Engineer: Which surface does this minibinder cover on its target, a DUF550 domain-containing protein from Pseudomonadota?

The target sequence is: MSGSTAATRRTRRGSRSPSIWRGGEGMNTENRLAMLREEHAKWSEETFGKVSAIGPAKHLSKEALEFASDPTDVMELADCQMLMWDMQRRAGISDERLAQAIRIKLAVNQSRLWPEPKEGEAREHLAERAGA

The 75-residue starting binder is: QVIKNPSPARRQRMKRVGASLQELLDQLRREGPEARELIEAALAIIQELADRYSADPELYRIYGDLARQAEEILQ

Here is the predicted structure of the unmutated complex.
Amino acid sequence: MSGSTAATRRTRRGSRSPSIWRGGEGMNTENRLAMLREEHAKWSEETFGKVSAIGPAKHLSKEALEFASDPTDVMELADCQMLMWDMQRRAGISDERLAQAIRIKLAVNQSRLWPEPKEGEAREHLAERAGA
Amino acid sequence: QVIKNPSPARRQRMKRVGASLQELLDQLRREGPEARELIEAALAIIQELADRYSADPELYRIYGDLARQAEEILQ
């Protein structure tokens, strides 16, 4: 559950407003990421117009390799996240639909055998074997 | 290939996977035609798992029931 407005609970009763939060603290991190996601969407649409997800997808492959070269670099991770947001939005894929697809792909991953990971290498599954 | 004697940990994991897929199908049944492609993708995985675990009666029943449900939604 990410990308939602205020961090408390969702309810169909009562409207939510920006001033309903108490406690003196501003937005929590989840709400800040949701606002940044929306701000990025507006900027991307204004800057590039209506284009497909192909460009962001190709750009992501480059940025993912840059992150792999320094895998604690939060600036490269932020680049990747913004490109993932853009890919999803331009493909017309809602968060709910994406979550459903992830559940399916996660089931596939959970049903397979994986070798001991090798540090720094892409992970690949093993063929299923009898009795495993 | 058919898995004949999954370990207890693997059986338990596959039961949890089955429960997660059950929840997914319940949700997708309520969404109508726009969910069709995901139901088809889920059915393909469910059928593969039913075949893979066909020698384990409990897992076969779980995944066989899920496949039947997905097929019903797609009718």

Analyst: It covers a helical stretch from Glu96 to Ser111 and loop residues beyond it, using mainly its own first two helices. Target Ile104, Ala107 and Val108 form a nonpolar middle, with charged residues at either end. All structures and outcomes here are computed, not measured, so real binding may differ.

Engineer: Each variant is compared with the baseline, the best design so far. What does I45A do in binder helix 2?

Analyst: It is predicted to improve binding and becomes the baseline. Ile45 rests against target Val108, whereas alanine only grazes Val108 and Ile104. Binder Glu48 gains a salt bridge to target Arg112, Ile3 meets target Leu113, and Arg10 trades its contacts for a hydrogen bond to the target Gln110 backbone. The smaller side chain may let the binder settle differently.

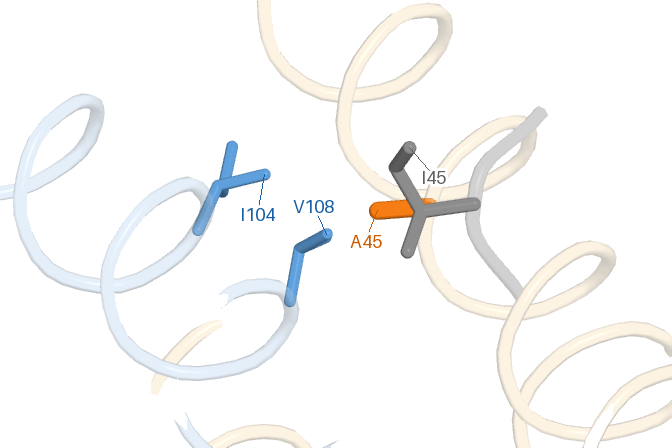
I45A near target Ile104 and Val108, with the old side chain gray, the new one orange and target residues blue. Here and below, any dashes link polar atoms that lie close in one sampled model; the text counts only contacts that most of the models share.

Engineer: What about E34G+Y53H, both in helix 2?

Analyst: This pair is predicted to impair binding. Tyr53 lies against target Ser111 and hydrogen bonds to its backbone, while histidine hardly reaches it. Position 34 only brushes target Arg97 either way. Losing the tyrosine is a plausible cause, though glycine could also loosen the helix.

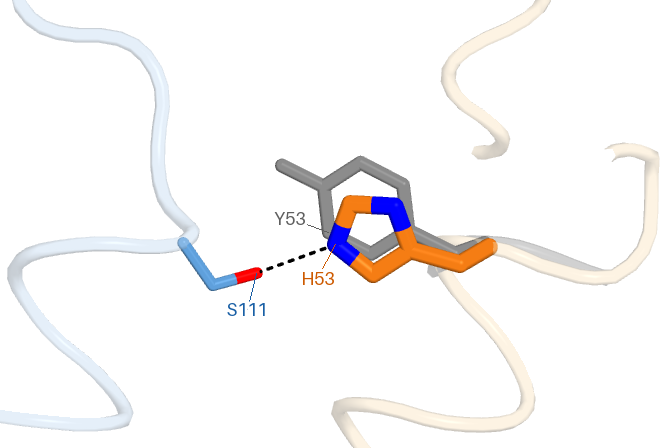
Y53H beside target Ser111.

Engineer: And E34H+L49K, in the same helix?

Analyst: Binding is predicted to be severely impaired. No reliable arrangement of the complex emerges, so the new contacts are unknown. Leu49 covers target Val108 and Ser111, where burying a lysine's charge could be costly, but the replacements are not separated.

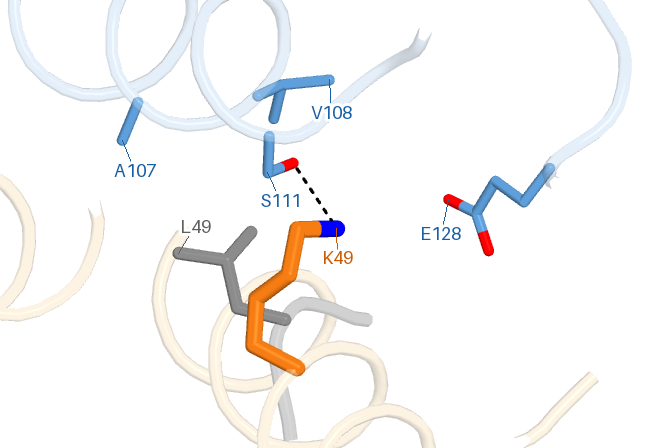
L49K with target Ala107, Val108, Ser111 and Glu128.

Engineer: How does E31S in helix 1 fare?

Analyst: Predicted binding is about the same, so the baseline stays. Serine gives up a salt bridge to target Arg97 and a hydrogen bond to Gln100, but also removes a negative charge near target Glu96. Those effects may cancel.

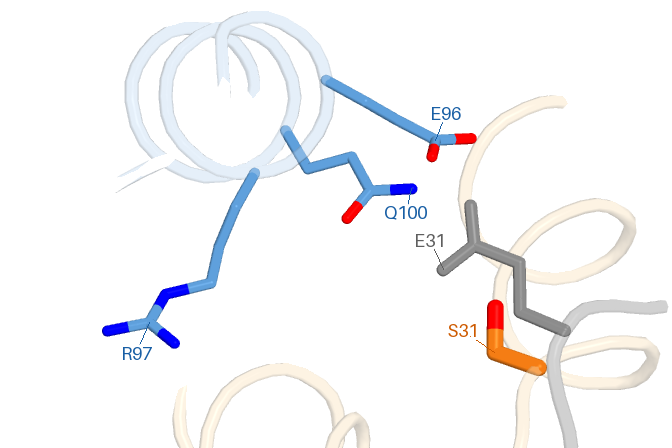
E31S near target Glu96, Arg97 and Gln100.

Engineer: What happens with E31V+A45R?

Analyst: It is predicted to impair binding greatly, and the binder cannot be placed with confidence. Valine cannot make Glu31's polar contacts, but serine loses them harmlessly. Suspicion therefore falls on arginine, which brings bulk and charge where alanine sits near target Ile104 and Val108.

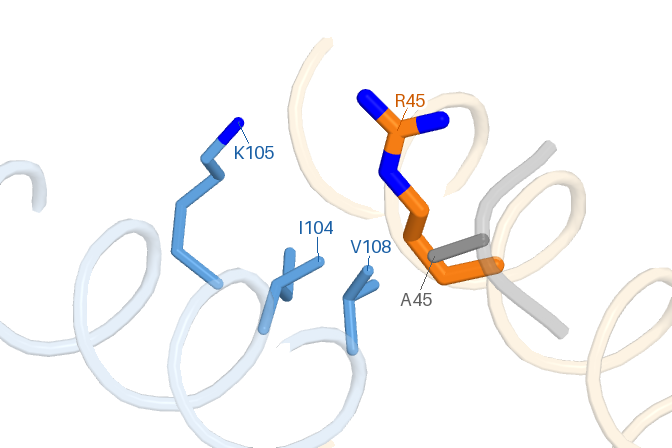
A45R with target Ile104, Lys105 and Val108.

Engineer: What of R13L+E37D, in helices 1 and 2?

Analyst: The pair is predicted to improve binding, and both join the baseline. Leucine keeps arginine's contact with target Gln110. Asp37 forms a salt bridge to target Arg97 that Glu37 lacks, while binder Glu31 loses its own. The new pairing may help, as may less positive charge near an arginine-rich surface, but neither replacement can be credited alone.

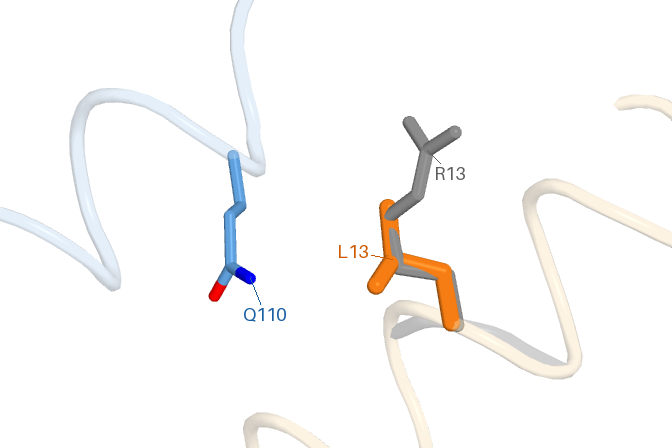
R13L beside target Gln110.

Engineer: How about V17W+Q27Y in helix 1?

Analyst: A large impairment of binding is predicted. Val17 touches target Ala107 and Gln110, and tryptophan adds Arg103, Leu106 and a hydrogen bond to Gln110. However, binder Leu21 loses Ala107, and Tyr27 keeps target Gln100 without glutamine's hydrogen bond to Glu96. Despite its added contacts, the big tryptophan ring may prop the helices apart.

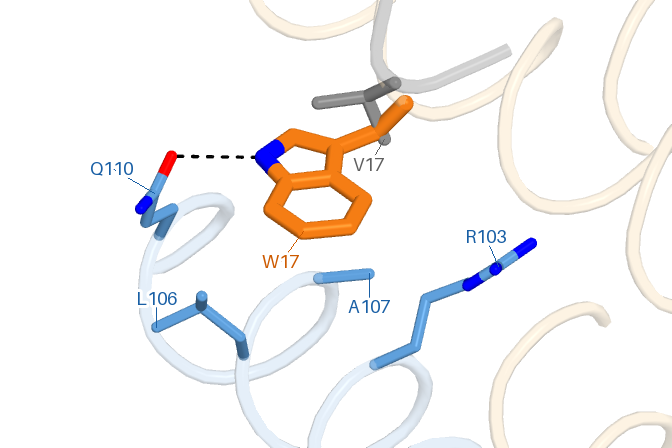
V17W with target Arg103, Leu106, Ala107 and Gln110.

Engineer: And L21V+A42M, in helices 1 and 2?

Analyst: That is predicted to impair binding. The shorter valine nearly loses Leu21's contact with target Ala107. Methionine meets target Ile104 as alanine does, and binder Asp37 loses its salt bridge. A gap at 21 or crowding at 42 could be responsible.

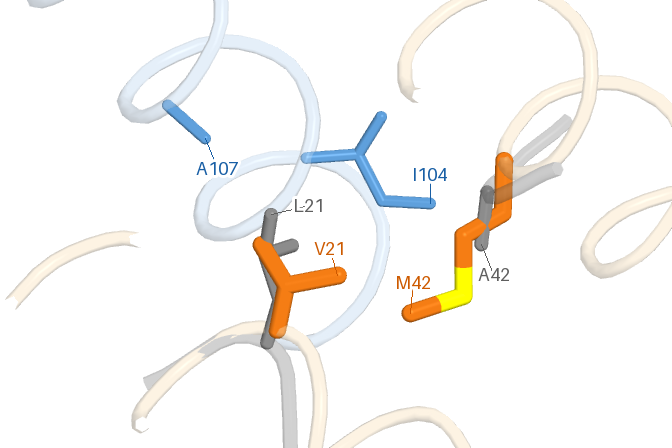
L21V and A42M with target Ile104 and Ala107.

Engineer: What does Q1H+R10D do, in the opening loop and helix 1?

Analyst: It is predicted to impair binding sharply. Position 1 has no lasting contact either way. Arg10 hydrogen bonds to the target Gln110 backbone and leans on Leu113, while aspartate does neither, and binder Leu49 and Tyr53 lose packing too. Aspartate is short and cannot donate that hydrogen bond, making it the likelier cause.

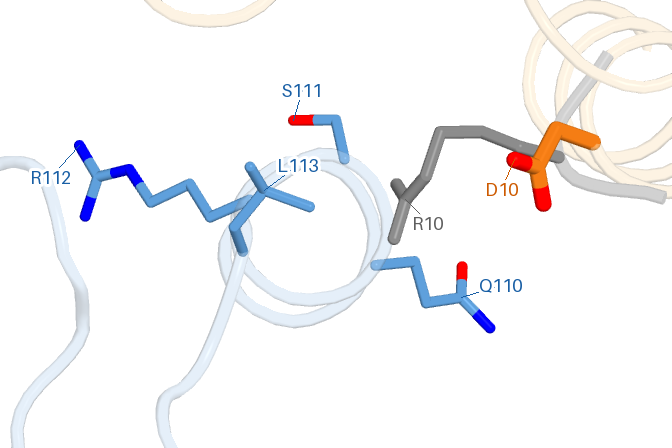
R10D with target Gln110, Ser111, Arg112 and Leu113.

Engineer: What about L49I+Y63F, in helices 2 and 3?

Analyst: Binding is predicted to improve, and both carry forward. Position 49 keeps target Ser111 and shifts from Val108 to Ala107, while the backbone of binder Glu34 gains a hydrogen bond to target Arg97. Position 63 has no steady partner on the target with either ring. Isoleucine's branching may fit better, though phenylalanine could act through the binder's fold.

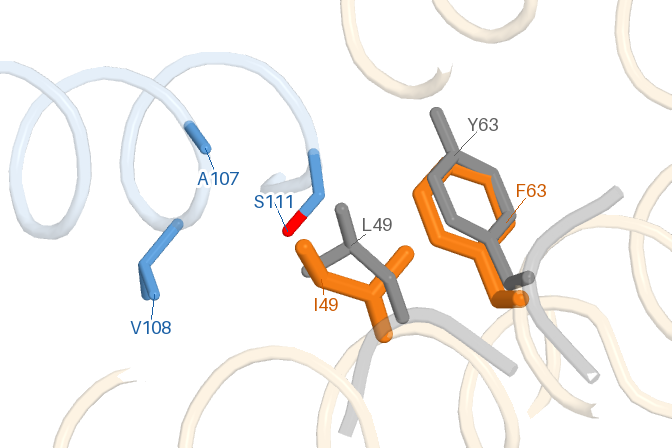
L49I and Y63F, with target Ala107, Val108 and Ser111.

Engineer: How does E34V compare with that baseline?

Analyst: Predicted binding is essentially unchanged, and Glu34 stays. Valine only skims target Arg97 and the backbone hydrogen bond disappears, suggesting that this bond contributes little.

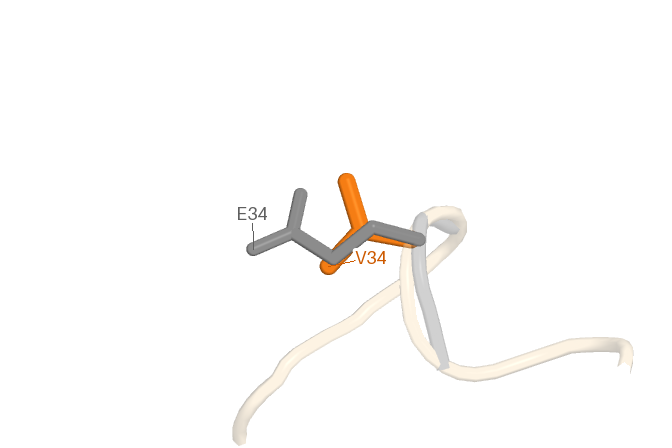
E34V, with no target residue close enough to draw.

Engineer: And Q1Y+R52D, in the opening loop and helix 2?

Analyst: Together they are predicted to impair binding. Arg52 hydrogen bonds to target Ser111, lies against Arg112 despite their like charges, and forms a salt bridge with Glu128, which binder Gln1 now also touches. Neither new residue holds a contact. Aspartate probably lacks the reach and may repel Glu128.

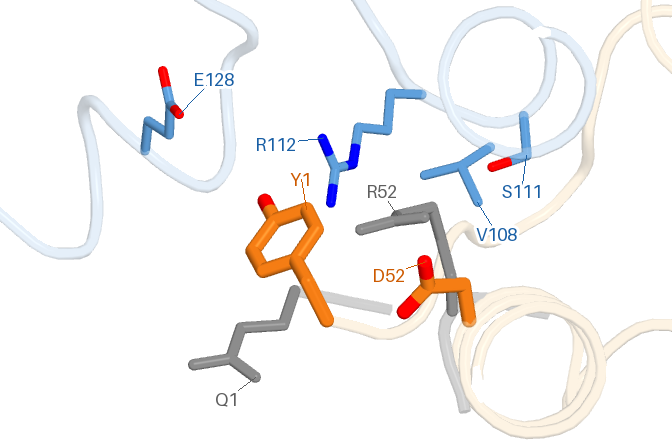
Q1Y and R52D, with target Val108, Ser111, Arg112 and Glu128.

Engineer: What does Q1M do alone?

Analyst: It leaves predicted binding about level and is not kept. Methionine also loses target Glu128, which points to position 52 as the likelier source of the previous impairment.

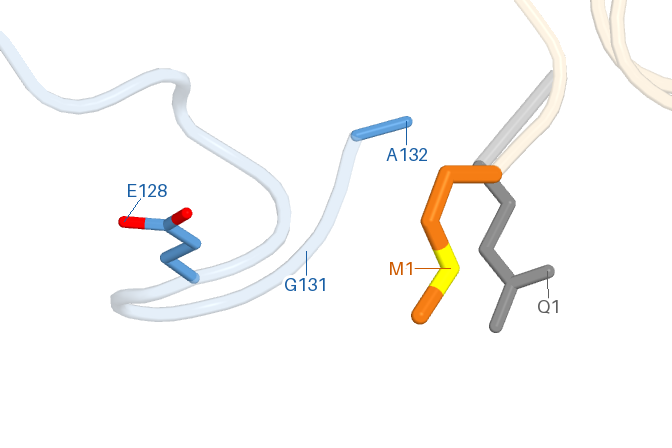
Q1M with target Glu128, Gly131 and Ala132.

Engineer: How about L21S+L24F in helix 1?

Analyst: This variant is predicted to impair binding heavily. Serine loses target Ala107, while phenylalanine keeps Leu24's partners, target Gln100, Arg103 and Ile104. Binder Glu23 also loses its salt bridge to Arg103. Both variants that shorten Leu21 fare worse, suggesting that its nonpolar reach matters, though each includes another replacement.

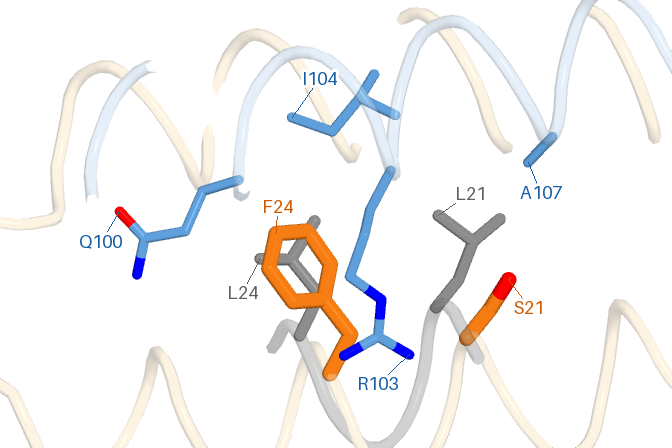
L21S and L24F with target Gln100, Arg103, Ile104 and Ala107.

Engineer: And Q27E+R30A, further along that helix?

Analyst: No real change in binding is predicted, so the baseline holds. Glu27 exchanges glutamine's contacts with target Glu96 and Gln100 for a salt bridge to Arg103, while binder Glu23 and Asp37 lose their bridges. Position 30 has no stable contact either way. The gains and losses seem to balance.

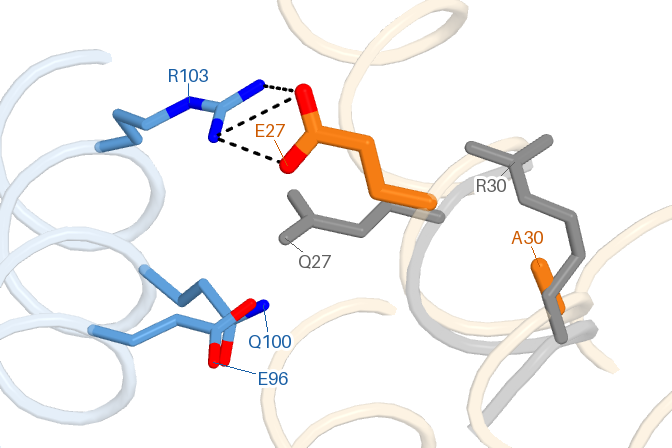
Q27E and R30A, with target Glu96, Gln100 and Arg103.

Engineer: What happens with L13Q?

Analyst: Binding is predicted to stay much the same, and leucine remains. Glutamine makes only glancing contact with target Gln110, so leucine's closer packing there appears dispensable.

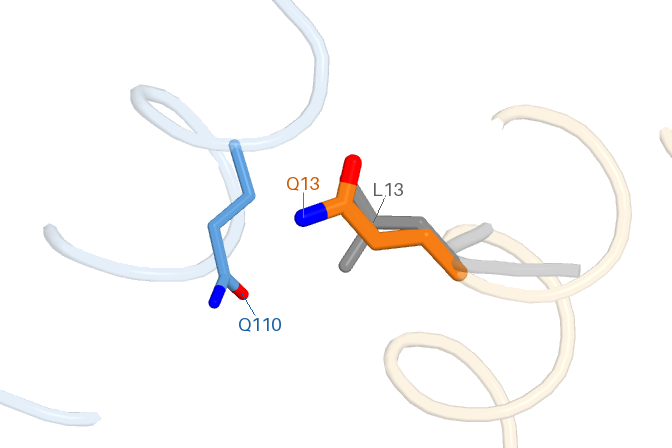
L13Q beside target Gln110.

Engineer: What about Q27N?

Analyst: It is predicted to be neutral for binding and is not adopted. The shorter asparagine loses both the hydrogen bond to target Glu96 and the contact with Gln100, perhaps because it cannot reach them. Water may readily replace such polar contacts.

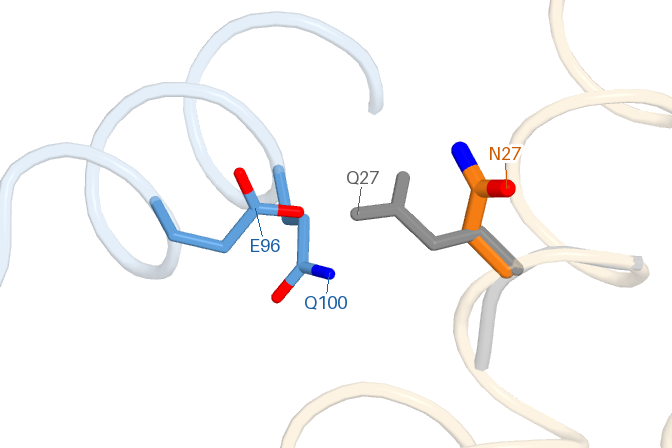
Q27N near target Glu96 and Gln100.

Engineer: And K15L in helix 1?

Analyst: Predicted binding hardly moves, and Lys15 stays. Neither side chain engages the target consistently, which fits that outcome.

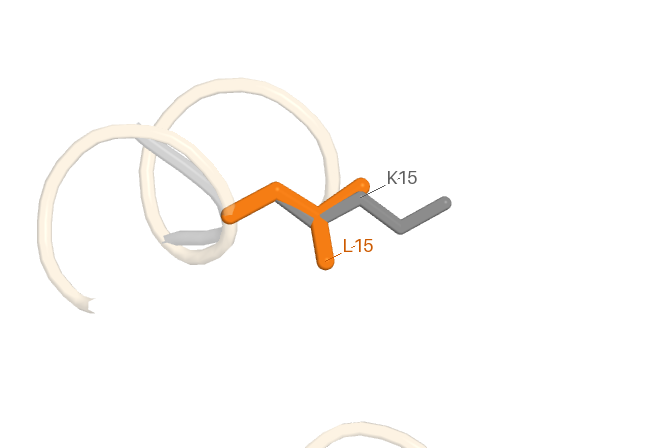
K15L, with no target residue close enough to draw.

Engineer: How does Q27E+L28F fare?

Analyst: It is predicted to bind about as well as the baseline and is not kept. Glu27 again takes target Arg103 from binder Glu23, leaving Glu96 and Gln100 behind. Its neighbor Phe28 rests on target Gln100, which leucine only brushes, with no evident net benefit.

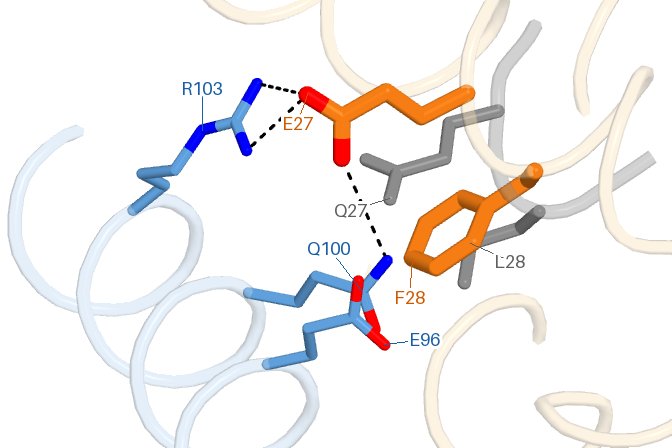
Q27E and L28F, with target Glu96, Gln100 and Arg103.

Engineer: Which design is best overall?

Analyst: The one carrying R13L+E37D+I45A+L49I+Y63F, which is predicted to improve binding greatly over the start and has a confidently modelled interface.

Its sequence is: QVIKNPSPARRQLMKRVGASLQELLDQLRREGPEARDLIEAALAAIQEIADRYSADPELYRIFGDLARQAEEILQ

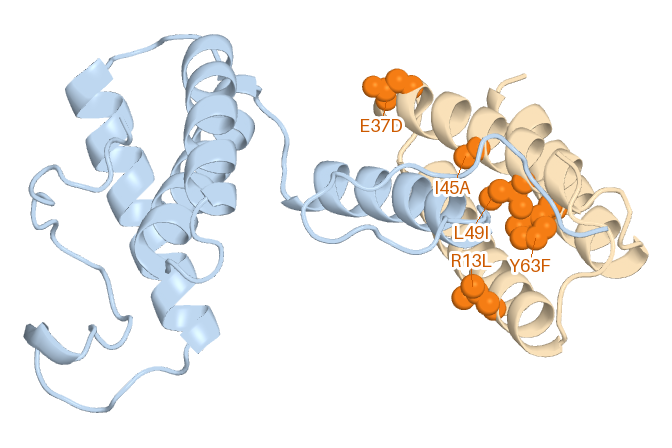
The final complex, with the target pale blue, the binder pale orange and side chains that differ from the start as orange spheres.

Engineer: So what does this target want from a binder?

Analyst: The predictions favor a closely fitted nonpolar face along the target helix. Binder Val17, Leu21 and Ile49 gather around target Ala107, Leu24 and Ala42 cover target Ile104, and position 45 does best with a small alanine.

At one end, they favor long hydrogen bond donors: binder Arg10 for the target Gln110 backbone, and Arg52 and Tyr53 for target Ser111, with Arg52 also pairing with target Glu128. Acidic binder residues Glu23, Asp37 and Glu48 meet target Arg103, Arg97 and Arg112 respectively, though the first two bridges appear negotiable. Binder positions 1, 13, 15, 27, 31 and 34 each tolerate a replacement made alone.

The predictions disfavor positive charge at 45 or 49, aspartate at 10 or 52, extra bulk at 17 or 42, and smaller side chains at 21 or 53. Each of those warnings comes from paired replacements, so the blame on any one position remains an inference.